# Nanobody swaps against a DsrE family protein

The target is a DsrE family protein from Thermoplasmatales.

Target sequence: MADKALVIISSGEEAREKALTGIMYAVNAVKYKWLDDVRIIFFGPSEKLILSDDDEIRGNIEVIQKAGIIPTACAAIARDEGIEPKLIEMGIKVEYVGSIISSLIKEGYAVLTF

Starting nanobody, numbered sequentially: QVQLVESGGALVQPGGSLRLSCAASGFILNIGLLRWYRQAPGKEREWVAGMYLKSGRTSYEDSVKGRFTISRDDARNTVYLQMNSLKPEDTAVYYCNVVNRDNYWGQGTQVTVSS

Co-folded model of the target and the binder:
């Protein structure tokens, strides 16, 4: 029985409400302790979306960070787009995420994609 | 080597003050997110305060807001947590955490607030 979740947010400005829904689920799952652990990965157009000057996005990321979780973004996209320093400034770890996702799956995390 | 070291923990009376230090060696505290956490015996580690190192923006957990303040000394490559009006419920091991390209944790420093 899965008691841990990995929330992958891929949607960007083209599907903003879908991305926000995934972020909101992760925030609420952490805030209300619905699960034993929640991890969040930004993997796709969402990496630029979270750099937008949006108080809701910033506030939601802060809730996740206050809980001790380190949001991660895919290094390939971050470096191709030249946004890696801005992601690091927000306290987001920038890494190649394929092995991280696979490791979390092996650890029994349920994967949700947005 | 590369490390993050907390210091300044002590035994203090209720109402007292204490300043914790978080000193980095092997890297510069200029980008990323610095966070202070604490863990009391038998409790989960909880977030206390944080600073985005490039902008200097700070945030605080509600129960410490107005009592605790983060400051920095770039010359010493150190961030401080000034803790005022200390209460027994502030008793914990305090940890410093920095997330930049890597994730660093210190060893912790004990703060005890007791008469």
């Amino acid at each position: 029985m899965a008691d841990k979740a990995l929330v992958i947010i891929s949607s960007g400005e083209e599907a903003r409400e879908k991305a926000l829904t995934g972020i909101m689920y992760a925030v609420n799952a952490v805030k209300y302790k619905w699960l034993d652990d929640v991890r969040i990965i930004f993997f796709g157009p969402s990496e630029k979306l979270i750099l937008s000057d949006d108080d809701e996005i910033r506030g939601n990321i802060e809730v996740i960070q206050k809980a001790g979780i380190i949001p991660t973004a895919c290094a390939a996209i971050a470096r191709d787009e030249g946004i890696e320093p801005k992601l690091i400034e927000m306290g987001i770890k920038v890494e190649y995420v394929g092995s991280i996702i696979s490791s979390l799956i092996k650890e029994g995390y349920a994967v949700l994609t947005f | 080597q590369v490390q993050l070291v907390e210091s300044g923990g002590a035994l203090v009376q209720p109402g007292g003050s204490l300043r914790l230090s978080c000193a980095a060696s092997g890297f510069i505290l200029n980008i990323g997110l610095l966070r202070w956490y604490r863990q009391a015996p038998g409790k989960e580690r909880e977030w206390v305060a944080g600073m985005y190192l490039k902008s200097g923006r700070t945030s605080y957990e509600d129960s410490v807001k107005g009592r605790f303040t983060i400051s920095r000394d770039d010359a010493r490559n150190t961030v401080y947590l000034q803790m005022n009006s200390l209460k027994p419920e502030d008793t914990a091991v305090y940890y410093c955490n920095v997330v930049n390209r890597d994730n660093y944790w210190g060893q912790g420093t004990q703060v005890t607030v007791s008469s």

Every structure and every gain, loss or tie described here is computed rather than measured.

## R to E at position 57

Does this mutant gain or lose affinity compared with the starting nanobody?

Prediction: It gains modelled affinity and becomes the running best.

In CDR2, R57 forms a salt bridge with target E62, whereas E57 has no lasting contact. Binder Y52 switches its hydrogen bond from target Q65 to E62, and binder V99 meets target G91. These adjustments may outweigh the lost bridge.

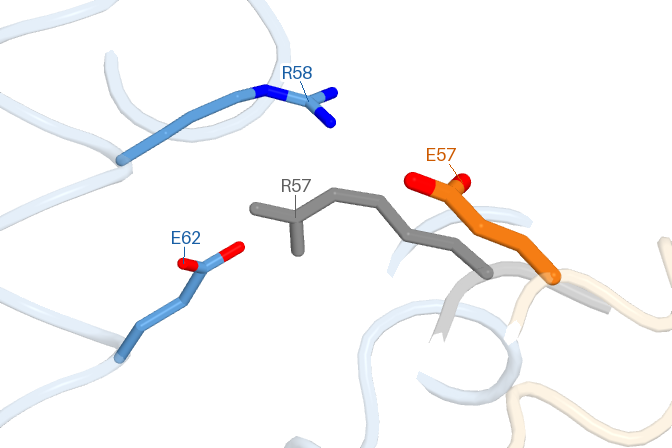
R to E at position 57 near target R58 and E62, with the old side chain gray, the new one orange and target residues blue. These views use one predicted model apiece and draw its polar contacts as dashes; the text goes by what most predictions agree on, which may be fewer bonds.

## R to S at position 35

Is this swap affinity-enhancing, affinity-reducing or affinity-neutral?

Prediction: Affinity-enhancing in the model, so S35 joins E57.

The short serine gives up this CDR1 arginine's hydrogen bond to the backbone of target Q65. Binder Y52 bonds to Q65 again, and binder V99 reaches target K93. Other contacts disappear, so the cause of the gain is unclear.

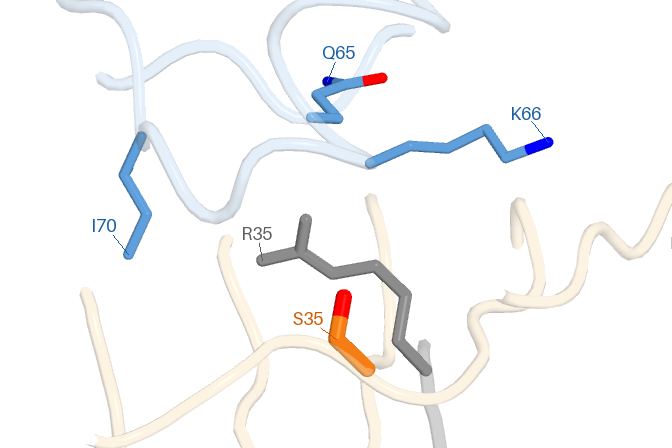
R to S at position 35, with target Q65, K66 and I70.

## L to F at position 33, R to L at position 101

Is this double mutant an upgrade or a downgrade?

Prediction: A large downgrade.

Beforehand, binder L33 rests against target Q65, while binder R101 pairs with target E84 and touches I88. The mutant cannot be placed reliably, and this result alone cannot divide the blame.

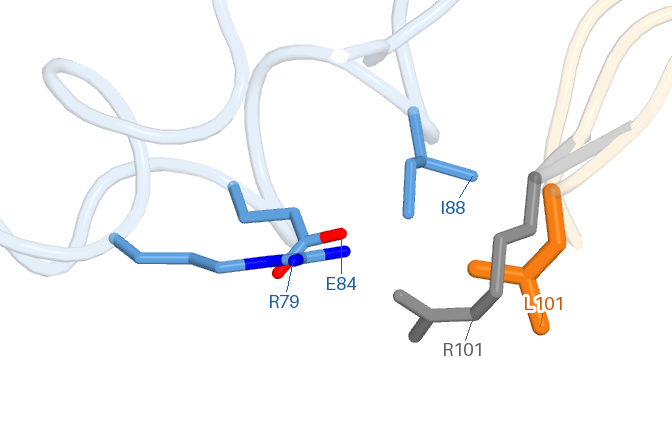
R to L at position 101, with target R79, E84 and I88.

## Y to W at position 52, K to R at position 54

Where does this mutant land relative to the running best?

Prediction: Far below it.

R54 preserves lysine's salt bridge to target E89. W52 trades tyrosine's contacts with target Q65 for packing against E62 and a hydrogen bond to the M90 backbone. Losing Q65 may matter, but neither CDR2 swap is tested alone.

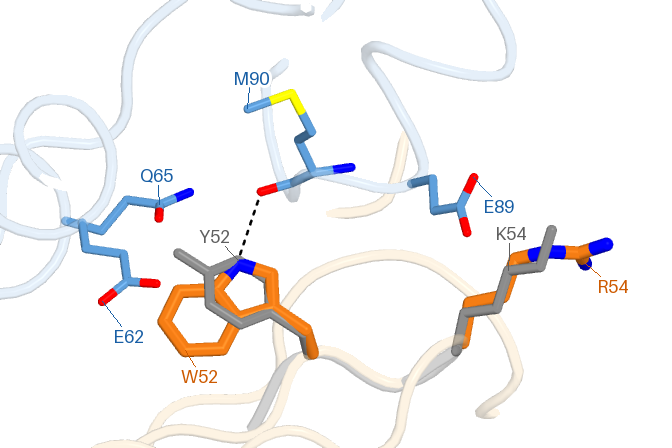
Y to W at position 52 and K to R at position 54, with target E62, Q65, E89 and M90.

## N to R at position 100

Does this swap improve binding?

Prediction: No, it makes predicted binding worse.

Both side chains only graze the target, around I88. Binder D102 now lies near target E95, so repulsion between these acids may contribute.

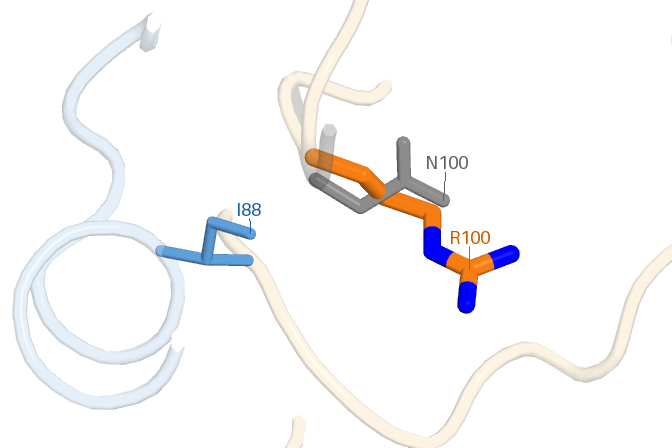
N to R at position 100, with target I88.

## L to R at position 33

Does arginine here gain or lose affinity against the running best?

Prediction: It loses computed affinity.

R33 keeps leucine's contact with target Q65 and adds a hydrogen bond to it. Stripping water from a charged group may cost more than that bond repays.

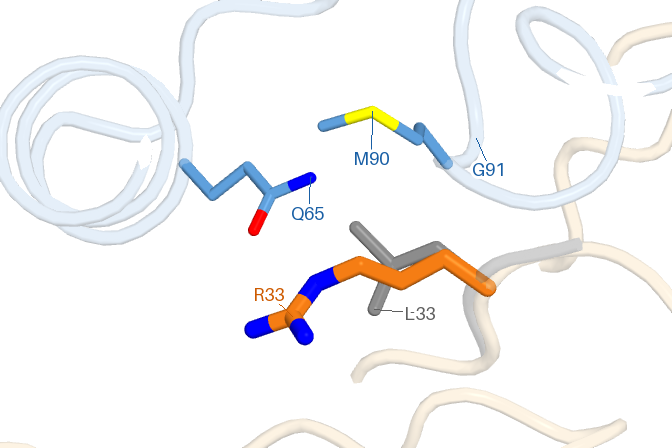
L to R at position 33, with target Q65, M90 and G91.

## R to L at position 101

Alone, does this swap enhance, reduce or conserve affinity?

Prediction: It sharply reduces expected affinity.

Leucine cannot replace arginine's salt bridge to target E84, and no dependable binding arrangement emerges. The swap is therefore damaging even without F33.

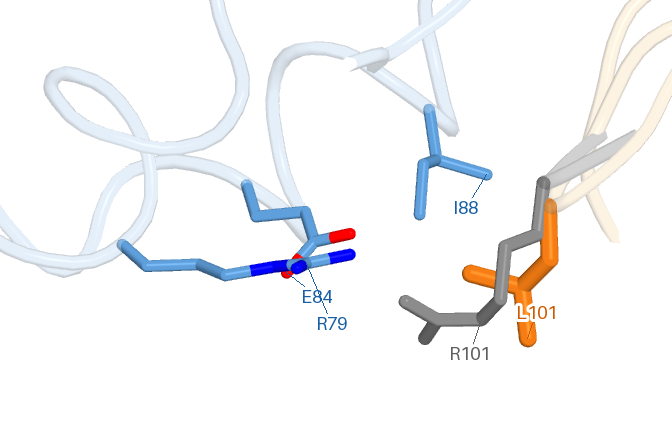
R to L at position 101, overlaid on the earlier pose, with target R79, E84 and I88.

## L to S at position 33

Is serine here an upgrade or a downgrade?

Prediction: A steep downgrade.

Where L33 sits against target Q65, S33 merely brushes Q65 and G91. Together with the arginine result, this suggests that the position needs nonpolar bulk.

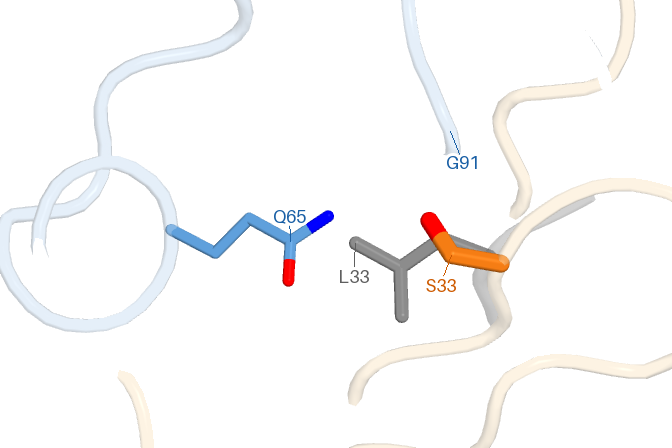
L to S at position 33, with target Q65 and G91.

## I to T at position 31, R to G at position 101

Where does this pair land relative to the running best?

Prediction: Above it, and both swaps carry forward.

T31 keeps isoleucine's contact with target I88 but loses E89. G101 gives up the bridge to target E84, escapes the like charge of target R79, and forms a backbone-to-backbone hydrogen bond with target V94. Glycine's flexibility may let CDR3 settle along that strand, though neither swap earns sole credit.

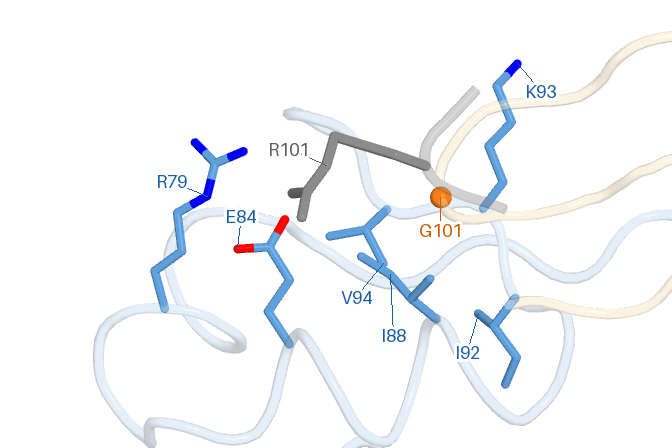
R to G at position 101, with target R79, E84, I88 and V94.

## L to P at position 33, G to S at position 101

Do these swaps improve binding?

Prediction: No, modelled binding is far worse.

Previously, L33 contacts target Q65 and G101 bonds to target V94; the mutant finds no convincing placement. Both swaps restrict backbone freedom, and either could be responsible.

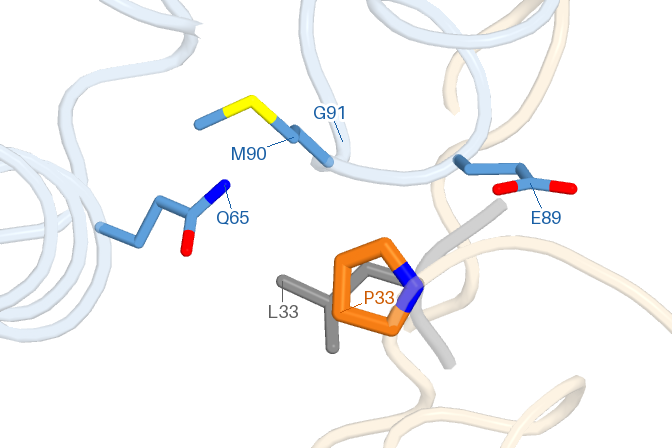
L to P at position 33, with target Q65, E89, M90 and G91.

## V to L at position 99

Does this mutant gain or lose affinity?

Prediction: It loses a great deal of predicted affinity.

In CDR3, V99 nestles against target I70, G91, I92 and K93. L99 retains only I70 and G91, suggesting that compact shape matters more here than extra hydrophobic surface.

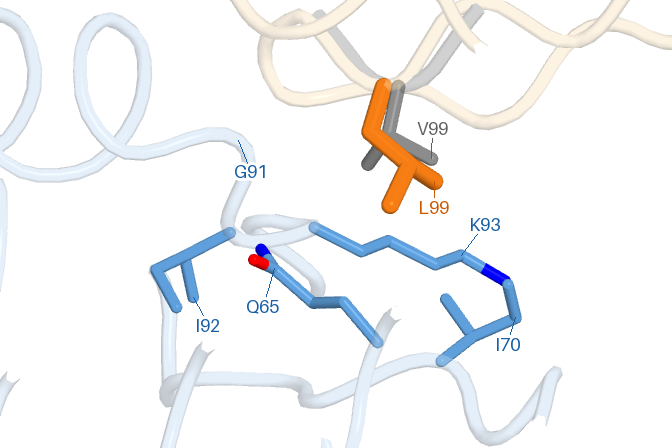
V to L at position 99, with target I70, G91, I92 and K93.

## D to I at position 102

Is this swap affinity-enhancing, affinity-reducing or affinity-neutral?

Prediction: Strongly affinity-reducing, as computed.

D102 has no persistent target contact, yet with isoleucine the binder's placement becomes uncertain. The contacts do not explain this.

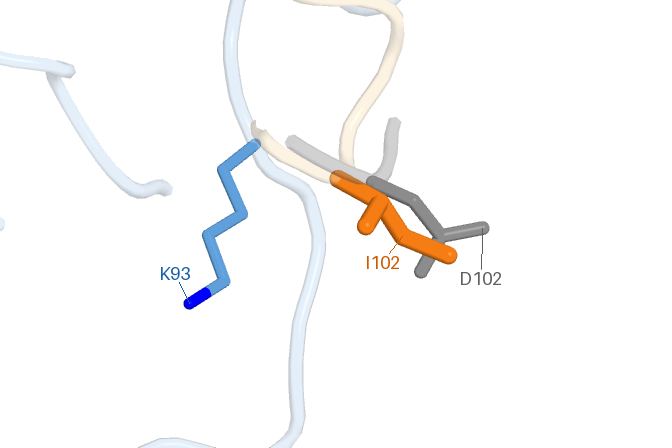
D to I at position 102, overlaid on the earlier pose, with target K93.

## G to Y at position 101

Is tyrosine here an upgrade or a downgrade?

Prediction: Neither; it is a sideways move, and G101 stays.

Y101 loses the backbone bond to target V94 but leans against E84 and I88. Side-chain packing apparently offsets the lost bond.

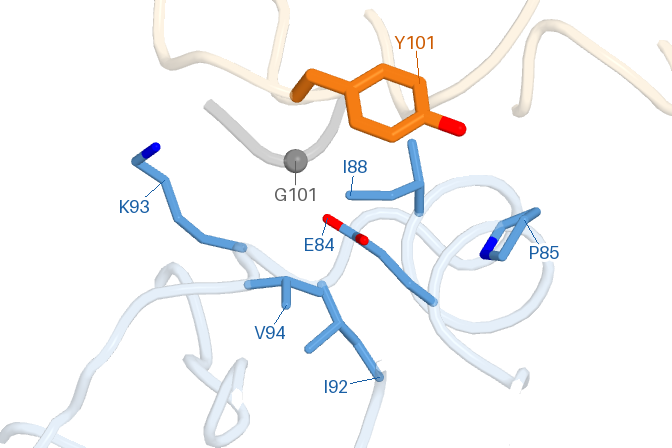
G to Y at position 101, with target E84, I88 and V94.

## T to G at position 31, G to D at position 32

Where does this mutant stand against the running best?

Prediction: Far below it.

Before the swaps, T31 contacts target I88, and G32 skims target I88, E89 and G91. Afterwards, no trustworthy pose appears. Lost packing or an acid near E89 could each be at fault.

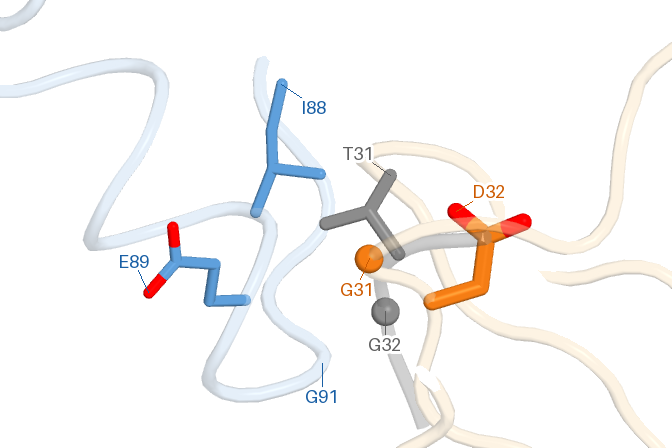
T to G at position 31 and G to D at position 32, overlaid on the earlier pose, with target I88, E89 and G91.

## N to H at position 103

Does histidine here improve binding?

Prediction: No, expected binding is much weaker.

N103 rests on target I70, whereas H103 only grazes target E89. Binder Y37 also leaves target G68, and binder Y52 loses its bond to target E62, suggesting a wider shift.

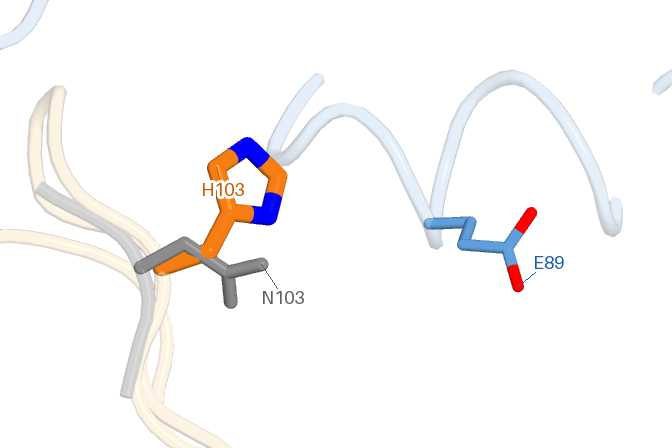
N to H at position 103, with the old binder overlaid on the new pose near target E89.

## S to L at position 59

Does this mutant gain or lose affinity?

Prediction: It gains predicted affinity and becomes the running best.

S59 has no stable contact, but leucine reaches target E62, plausibly using the nonpolar stem of that glutamate. Binder W47 and Y52 gain contacts with target Q65. The gain comes despite some lost contacts and binder E57 approaching the like-charged E62.

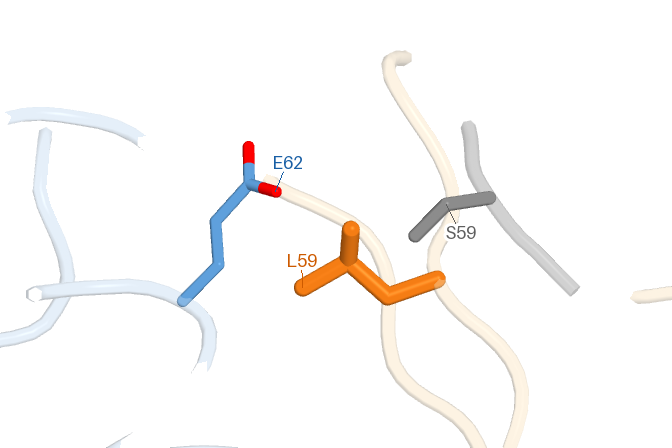
S to L at position 59, with target E62.

## G to A at position 32, N to R at position 97

Does this pair enhance, reduce or conserve affinity?

Prediction: It greatly reduces modelled affinity.

G32 lightly touches target I88, E89 and G91, as N97 does target I70. Larger side chains may crowd these spots, but the mutant's pose is unreliable and neither swap is isolated.

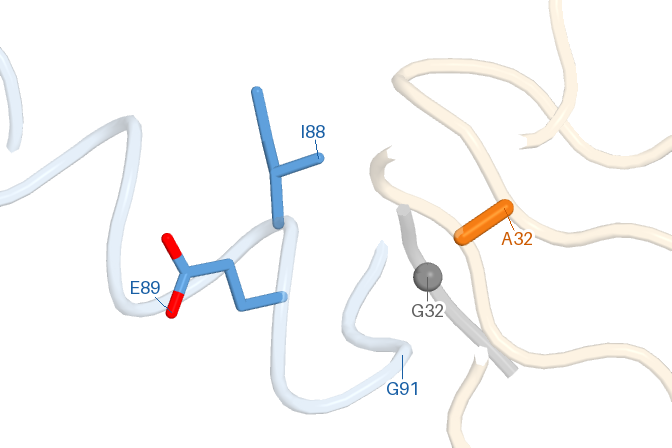
G to A at position 32, overlaid on the earlier pose, with target I88, E89 and G91.

## G to V at position 101

Is valine here an upgrade or a downgrade?

Prediction: A major downgrade.

G101 now bonds to the backbones of target I92 and V94. Valine loses those bonds, and binder V99 slips off I92. Unlike tyrosine, valine makes only glancing contacts, which probably cannot compensate.

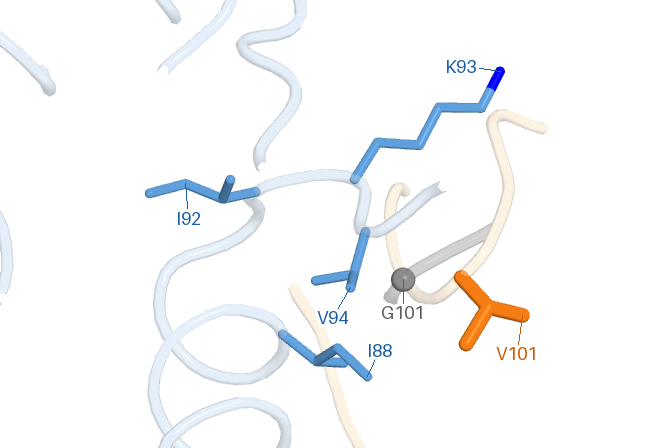
G to V at position 101, with target I88, I92, K93 and V94.

## N to Q at position 100

Does glutamine here improve binding?

Prediction: No, the computed effect is roughly neutral, and N100 stays.

Either amide just brushes target I88. Binder G101 loses its backbone bond to target I92 at little apparent cost.

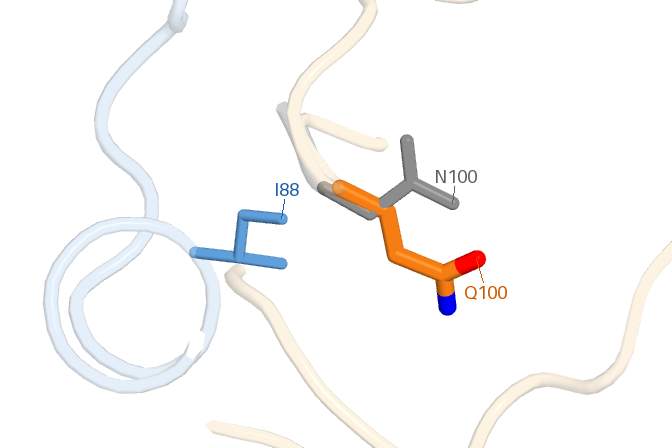
N to Q at position 100, with target I88.

## What the predictions favor

The overall best carries T31, S35, E57, L59 and G101. It is predicted to bind far better than the starting nanobody, with a confidently modelled interface.

Final sequence: QVQLVESGGALVQPGGSLRLSCAASGFILNTGLLSWYRQAPGKEREWVAGMYLKSGETLYEDSVKGRFTISRDDARNTVYLQMNSLKPEDTAVYYCNVVNGDNYWGQGTQVTVSS

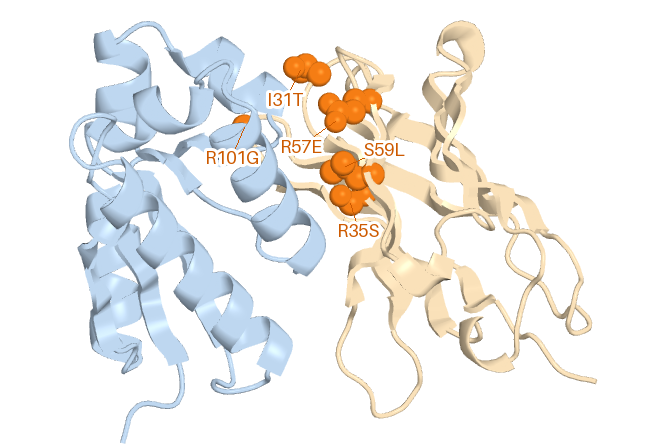
The final complex, with the target pale blue, the binder pale orange and changed side chains as orange spheres.

Along the target helix bearing E62, Q65 and K66, the predictions favor nonpolar and aromatic packing from binder L33, W47, Y52 and L59, with Y52 also hydrogen bonding to Q65. Binder T31 covers target I88, while binder E44 and K54 form salt bridges with target K33 and E89, respectively.

Beside target I92 to V94, they favor a compact valine at binder position 99 and a backbone-bonding glycine at 101, where tyrosine fares comparably.

They disfavor arginine at binder positions 33, 35, 57 and 100, serine at 33, leucine at 99, and leucine or valine at 101. Isoleucine at 102 and histidine at 103 also fare poorly, so even CDR3 positions with little direct contact deserve caution.